User: Here are the sequences.
Target, a UPF0033 domain-containing protein: MQTIDARGAFCPGPLMELIAALKLSTIGDQIEILSTDKGSVADVPEWVAKVGHKMVGVTEKGDHWSIVVEKAK
Starting minibinder: SNLMRKYYLIVGKEKHLFEASSDEEAKEKIIELIKKYGISKEVIEKGFIFAVPEETFNNKFNLSYIRFKPELKEDGTLELTITDVYKAQ

Structure prediction before any mutation:
């Protein structure tokens, strides 16, 4: 699982880093995005559902969120 | 003649508007903004640099971007290479 540190970035920064990583990934690969941006926590799941990837989960880690997405197409 | 397009430079917490009519002009403008606002080497190297068209900036379902990779040369010159172009479908 690849981890990308997008903490400190504002929307749409974390989403764009996720998109860029998914383009280089293979179906079934999981990508973790670390974010401190509440807007991204809402936006990533909506984008993932629209495009057709798989939401694995969103976990609060105290001072940031871990957002995990699986490449599905 | 090239059409001028408005972009937001997105890098770390930095968001700055600029206009450019080509990818090369966009690189020049981004380098100018980095110098103007004193965006640190740590921020540049930690995060990816994006140009996001103003018209689609607030629409995650119609999002597009140009992604730049920075390289700081030995002579202190900052160079940008386009590594990804994305447009929502």
């Amino acid at each position: 699982m690849q981890t990308i540190d997008a903490r400190g970035a504002f929307c749409p920064g974390p989403l764009m880093e996720l998109i860029a990583a998914l383009k280089l990934s293979t179906i079934g690969d999981q990508i973790e995005i670390l974010s401190t941006d509440k807007g991204s926590v809402a936006d990533v799941p909506e984008w993932v559902a629209k495009v057709g990837h798989k939401m694995v989960g969103v976990t609060e880690k105290g001072d940031h969120w871990s957002i995990v997405v699986e490449k599905a197409k | 003649s090239n059409l001028m397009r408005k972009y937001y430079l997105i890098v770390g917490k930095e968001k700055h508007l600029f206009e450019a009519s080509s990818d090369e002009e966009a690189k020049e403008k981004i380098i100018e903004l980095i110098k103007k606002y004193g965006i640190s080497k740590e921020v540049i190297e930690k995060g990816f640099i994006f140009a996001v068209p103003e018209e689609t900036f607030n629409n995650k379902f119609n999002l597009s971007y140009i992604r730049f990779k920075p390289e700081l040369k030995e002579d202190g010159t900052l160079e940008l290479t386009i590594t990804d172009v994305y447009k929502a479908q």
Where does the binder sit?

Reply: It covers a target loop from Ala6 to Pro12, a neighboring strand, and helical residues including Met16, Glu17, Ile19, Lys23, Asp43, Glu46 and Lys50. All structures and binding outcomes here are computer predictions, with nothing measured.

User: What happens with Lys13Trp and Lys60Tyr in the binder's loops?

Reply: The pair is predicted to destabilize the complex greatly, leaving no reliable pose. Originally, Lys13 rests against target Gly8 and Phe10, while Lys60 forms salt bridges with target Asp43 and Glu46. Bulky aromatics may fit poorly at either spot.

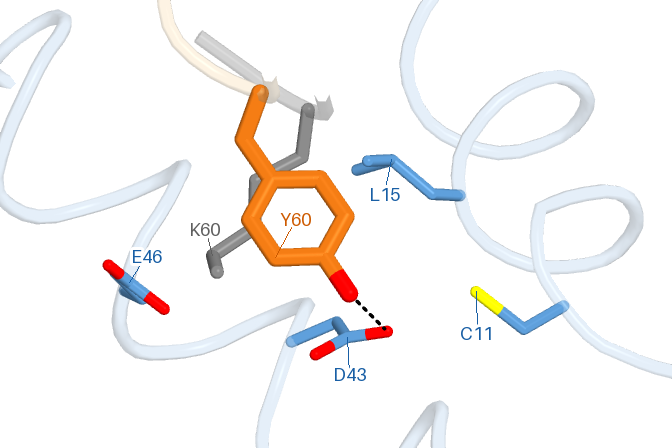
Lys60Tyr near target Asp43 and Glu46, with the old side chain gray, the new one orange and target residues blue. Here and below, any dashes link polar atoms that lie close in one sampled model; the text goes by what most predictions agree on, which may be fewer bonds.

User: And Ser40Lys with Phe48Gln, also in loops?

Reply: This design is predicted to bind better and becomes the running best. Position 40 makes no lasting contact either way. Gln48 lies against target Glu17, as the phenylalanine does, but its amide adds a hydrogen bond to the backbone of target Asp5, which plausibly helps. Binder Gly12 also gains a backbone hydrogen bond with target Phe10.

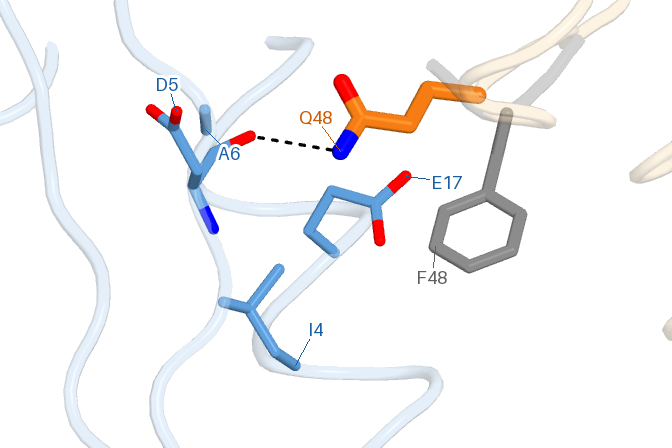
Phe48Gln beside target Asp5 and Glu17.

User: What about Tyr65Thr and Val85Asp, on the strands?

Reply: They rank far lower, with no dependable placement. Tyr65 covers target Met16 and Ile19 and hydrogen-bonds to the backbone of Ala20; threonine is probably too short for that. Val85 bonds to target Lys23 through its backbone, but aspartate is a poor strand former and could contribute.

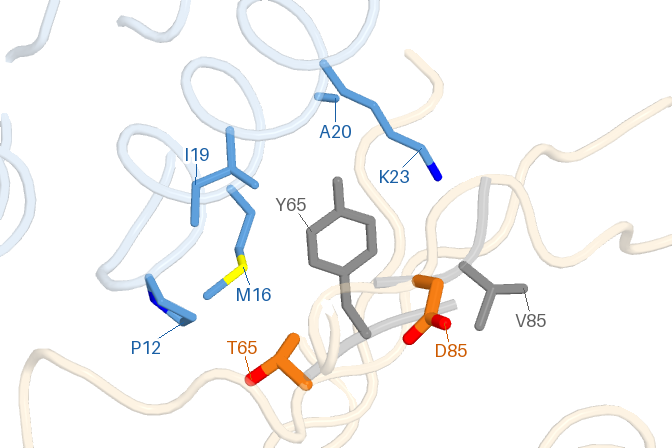
Tyr65Thr and Val85Asp near target Met16, Ile19, Ala20 and Lys23.

User: Suppose Lys60Tyr is paired with Lys46His, in the binder's second helix?

Reply: Predicted binding is much worse, and the pose is uncertain. Lys46 only grazes target Asp5 and Arg7, while tyrosine cannot reproduce Lys60's salt bridges. Both designs with Tyr60 fall sharply, though neither isolates it.

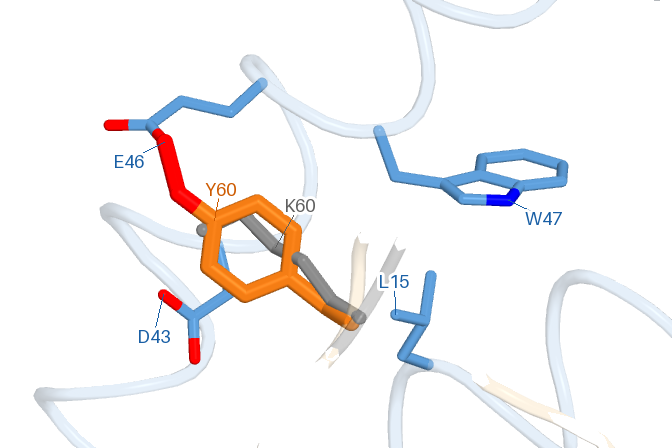
Lys60Tyr facing target Asp43, Glu46 and Trp47.

User: How do Lys46Glu and Leu63Tyr fare?

Reply: Strong destabilization is predicted, without a clear docking position. Leu63, in a loop, nestles against target Pro12, Leu15 and Met16, a hydrophobic patch that tyrosine may overcrowd. Glutamate at 46 could also repel target Asp5.

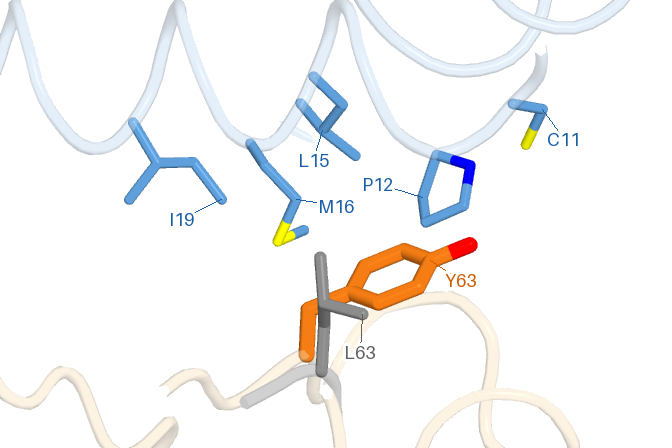
Leu63Tyr among target Pro12, Leu15 and Met16.

User: What do the strand substitutions Phe50Tyr and Arg67Met do?

Reply: They rank far below the running best, and no trustworthy pose emerges. Phe50 sits on target Met16 and Glu17, and Arg67 forms a salt bridge with that glutamate. Tyrosine keeps the ring, whereas methionine removes the charge, making it the likelier cause.

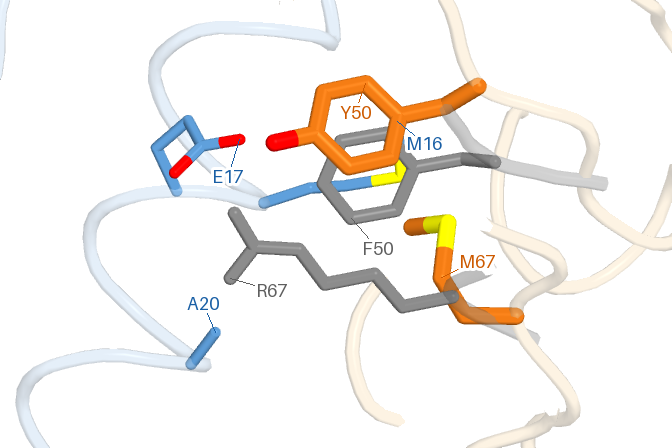
Phe50Tyr and Arg67Met laid onto the earlier design's pose, by target Met16, Glu17 and Ala20.

User: And Gln48Asp with Leu63Ala?

Reply: This design is predicted to bind much worse, with its placement unresolved. Aspartate cannot donate Gln48's hydrogen bond and would bring negative charge near target Asp5 and Glu17. Alanine would probably leave the patch under Leu63 underfilled.

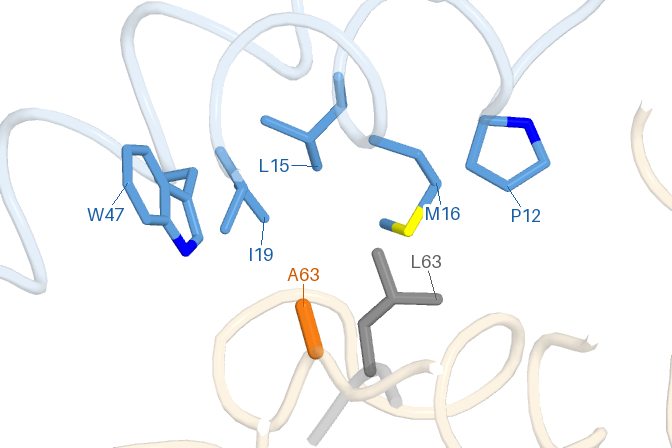
Leu63Ala near target Pro12, Leu15 and Met16.

User: What about Gln48Arg and the loop substitution Phe61Arg?

Reply: The ranking drops steeply, and the model finds no convincing pose. Phe61 lies against target Glu46, Trp47 and Lys50, where arginine may pack poorly. At 48, it may be too long to reproduce glutamine's backbone contact.

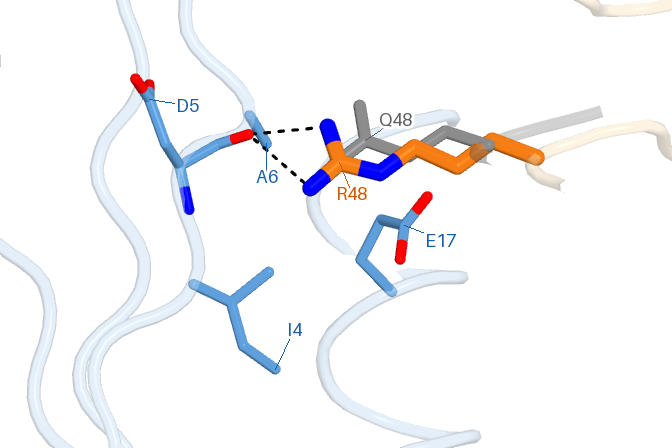
Gln48Arg beside target Asp5 and Glu17.

User: How about Lys13Gly with Phe61Leu?

Reply: A large loss of stability is predicted. Gly13 only brushes target Phe10, on which the lysine rests, and binder Gly12 loses its bond there. Leu61 keeps target Glu46 and Lys50 but no longer reaches Trp47. New hydrogen bonds, from Leu61's backbone to target Lys50 and from binder Tyr86 to target Trp47, apparently do not compensate.

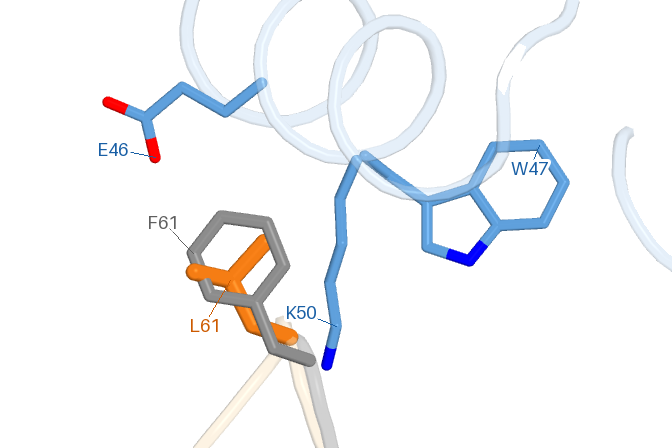
Phe61Leu against target Glu46, Trp47 and Lys50.

User: And Phe57Ala, in a loop, with Arg67Glu?

Reply: They rank much lower. Ala57 still touches target Pro12, with less surface than phenylalanine. Glu67 pairs with target Lys23 instead of Glu17, and the pose shifts. Binder Ile10 gains contact with target Pro12, but binder Gly12 and Lys13 release target Phe10, and Gln48 loses its hydrogen bond. Charge reversal may drive this rearrangement.

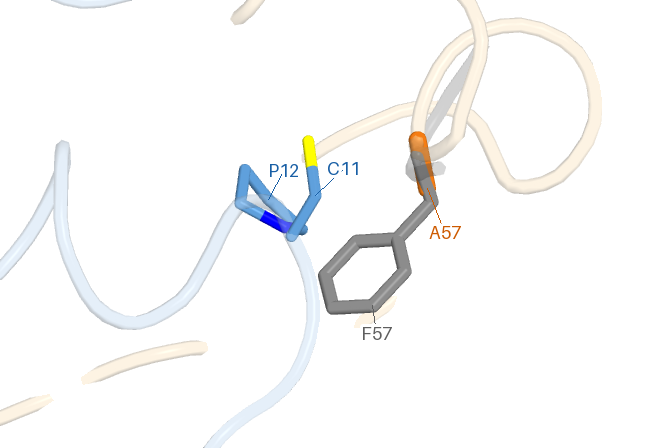
Phe57Ala by target Cys11 and Pro12, with the old binder laid onto the new pose.

User: What follows from Lys60Glu and the strand substitution Tyr86Asn?

Reply: Predicted binding is about the same, so the running best stays. Glu60 replaces the salt bridges with like charges near target Asp43 and Glu46. Asn86 trades tyrosine's contact with target Ile19 for a hydrogen bond to Lys23. The effects may offset, but those bridges appear dispensable here, so lost charge alone hardly explains the Tyr60 designs.

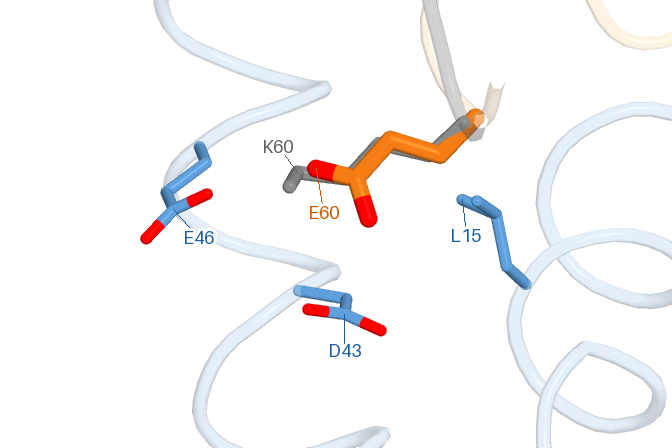
Lys60Glu facing target Asp43 and Glu46.

User: What about Leu63Met and Val85Ile?

Reply: These are predicted to destabilize the complex. Met63 retains target Pro12 and Met16 but loses Leu15, while Ile85 preserves the backbone bond to target Lys23. Alongside the tyrosine and alanine designs, this suggests leucine's shape suits the patch.

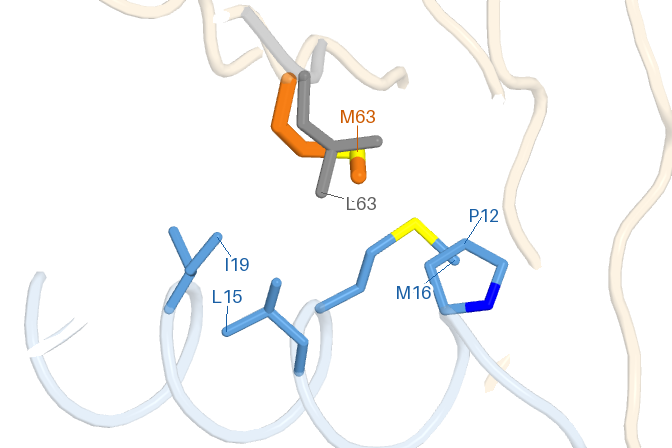
Leu63Met among target Pro12, Leu15 and Met16.

User: And Phe61Leu with Val85Ala?

Reply: That combination is predicted to bind far worse. Leu61 again loses target Trp47, despite its backbone bond to Lys50. Ala85 keeps its bond to target Lys23, but binder Tyr65 loses the one to target Ala20. The repeated loss of Trp47 contact hints that phenylalanine's reach matters.

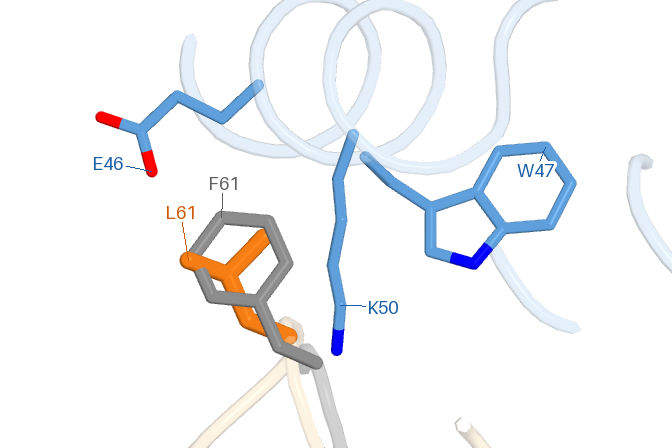
Phe61Leu near target Glu46, Trp47 and Lys50.

User: How does Phe50Tyr do with the strand substitution Asp84Glu?

Reply: It ranks higher, and both substitutions enter the running best. Tyr50 still covers target Met16 and now hydrogen-bonds to Glu17's side chain and backbone, a plausible benefit of the hydroxyl. Glu84 maintains the salt bridge to target Lys23. Binder Arg67 gains contact with target Ala20, while Val85 loses its backbone bond. Tyr50 is thus tolerated, which points toward Arg67Met in the earlier pairing.

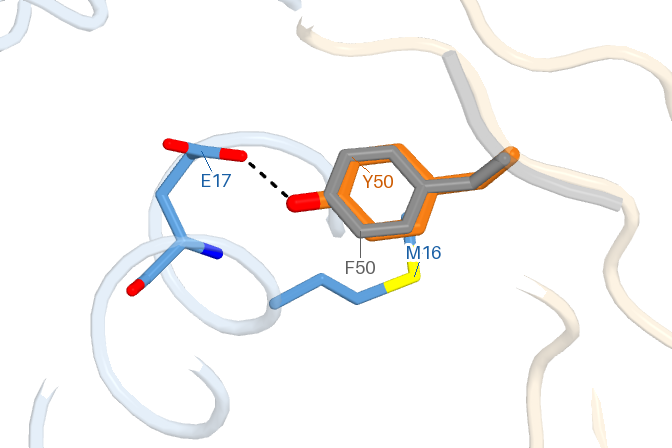
Phe50Tyr against target Met16 and Glu17.

User: What about Lys46Ile and Tyr50Ile?

Reply: The complex is predicted to be far less stable, with no settled pose. In the running best, Lys46 forms a salt bridge with target Asp5 and hydrogen-bonds to the backbones of Asp5 and Arg7. Isoleucine's side chain can do neither, and at 50 it removes both the ring over target Met16 and the hydroxyl.

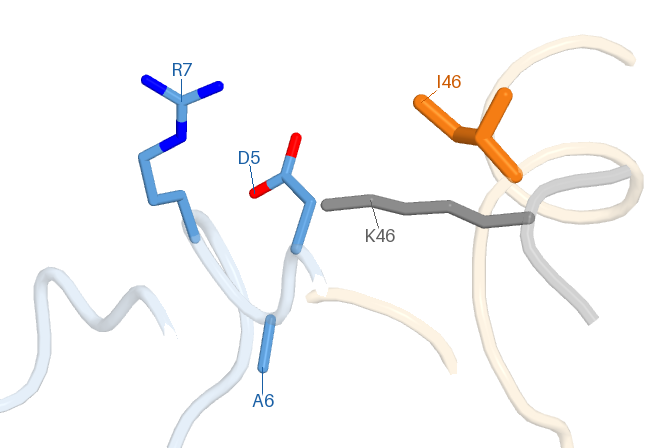
Lys46Ile laid onto the earlier design's pose, near target Asp5, Ala6 and Arg7.

User: And Gln48Leu with Phe61Tyr?

Reply: They rank far lower and yield no reliable pose. Leucine lacks the amide that bonds to target Asp5's backbone. Tyrosine keeps the ring beside target Trp47, but its hydroxyl may not fit. Either could be responsible.

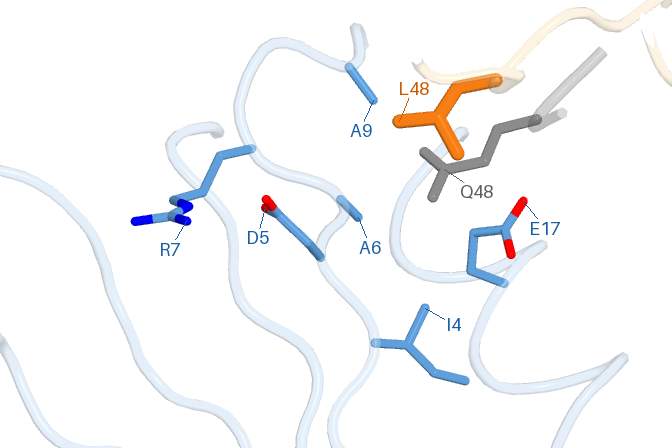
Gln48Leu near target Asp5, Ala6 and Glu17.

User: What do the loop substitutions Gly12Val and Lys13Asp do?

Reply: They are predicted to stabilize the complex and are carried forward. Val12 rests on target Gly8 and Ala9, replacing glycine's backbone bond with Phe10. Asp13 still touches target Phe10 but gives up lysine's packing and backbone bond with Gly8. Binder Lys46 also loses its salt bridge and packing with target Asp5. Valine's added surface may help, though the contacts do not fully explain the gain.

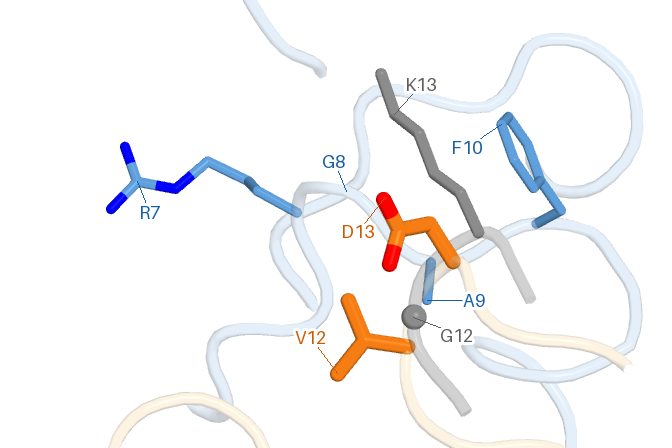
Gly12Val and Lys13Asp along target Arg7, Gly8, Ala9 and Phe10.

User: Which design is best overall?

Reply: That one, carrying Gly12Val, Lys13Asp, Ser40Lys, Phe48Gln, Phe50Tyr and Asp84Glu. It is predicted to bind far better than the start, with a confidently modelled interface.
Final sequence: SNLMRKYYLIVVDEKHLFEASSDEEAKEKIIELIKKYGIKKEVIEKGQIYAVPEETFNNKFNLSYIRFKPELKEDGTLELTITEVYKAQ

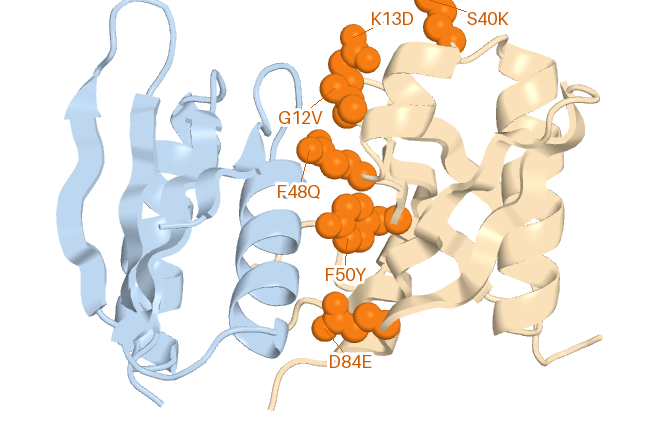
The final complex, with the target pale blue, the binder pale orange and side chains that differ from the start as orange spheres.

User: What does this target want from a binder?

Reply: Since substitutions come in pairs, individual preferences are inferences. The predictions favor hydrophobic cover for target Pro12, Met16 and Ile19, supplied by binder Ile10, Tyr50, Val52, Phe57, Leu63 and Tyr65. They also favor binder Phe61 near target Glu46 and Lys50, and Val12 with Asp13 along the target's Gly8 to Phe10 loop.

Around that core, they favor polar partners: binder Lys46 and Gln48 for the backbone at target Asp5, Tyr50's hydroxyl and Arg67's positive charge for target Glu17, and an acid at 84 for target Lys23. Binder Lys60 complements target Asp43 and Glu46, though its charge appears negotiable.

The predictions disfavor designs that shrink binder Phe57 or Tyr65, replace Phe61 or Leu63 even conservatively, remove the positive charge at 46 or 67, swap Gln48 for aspartate, arginine or leucine, or put tyrosine at 60.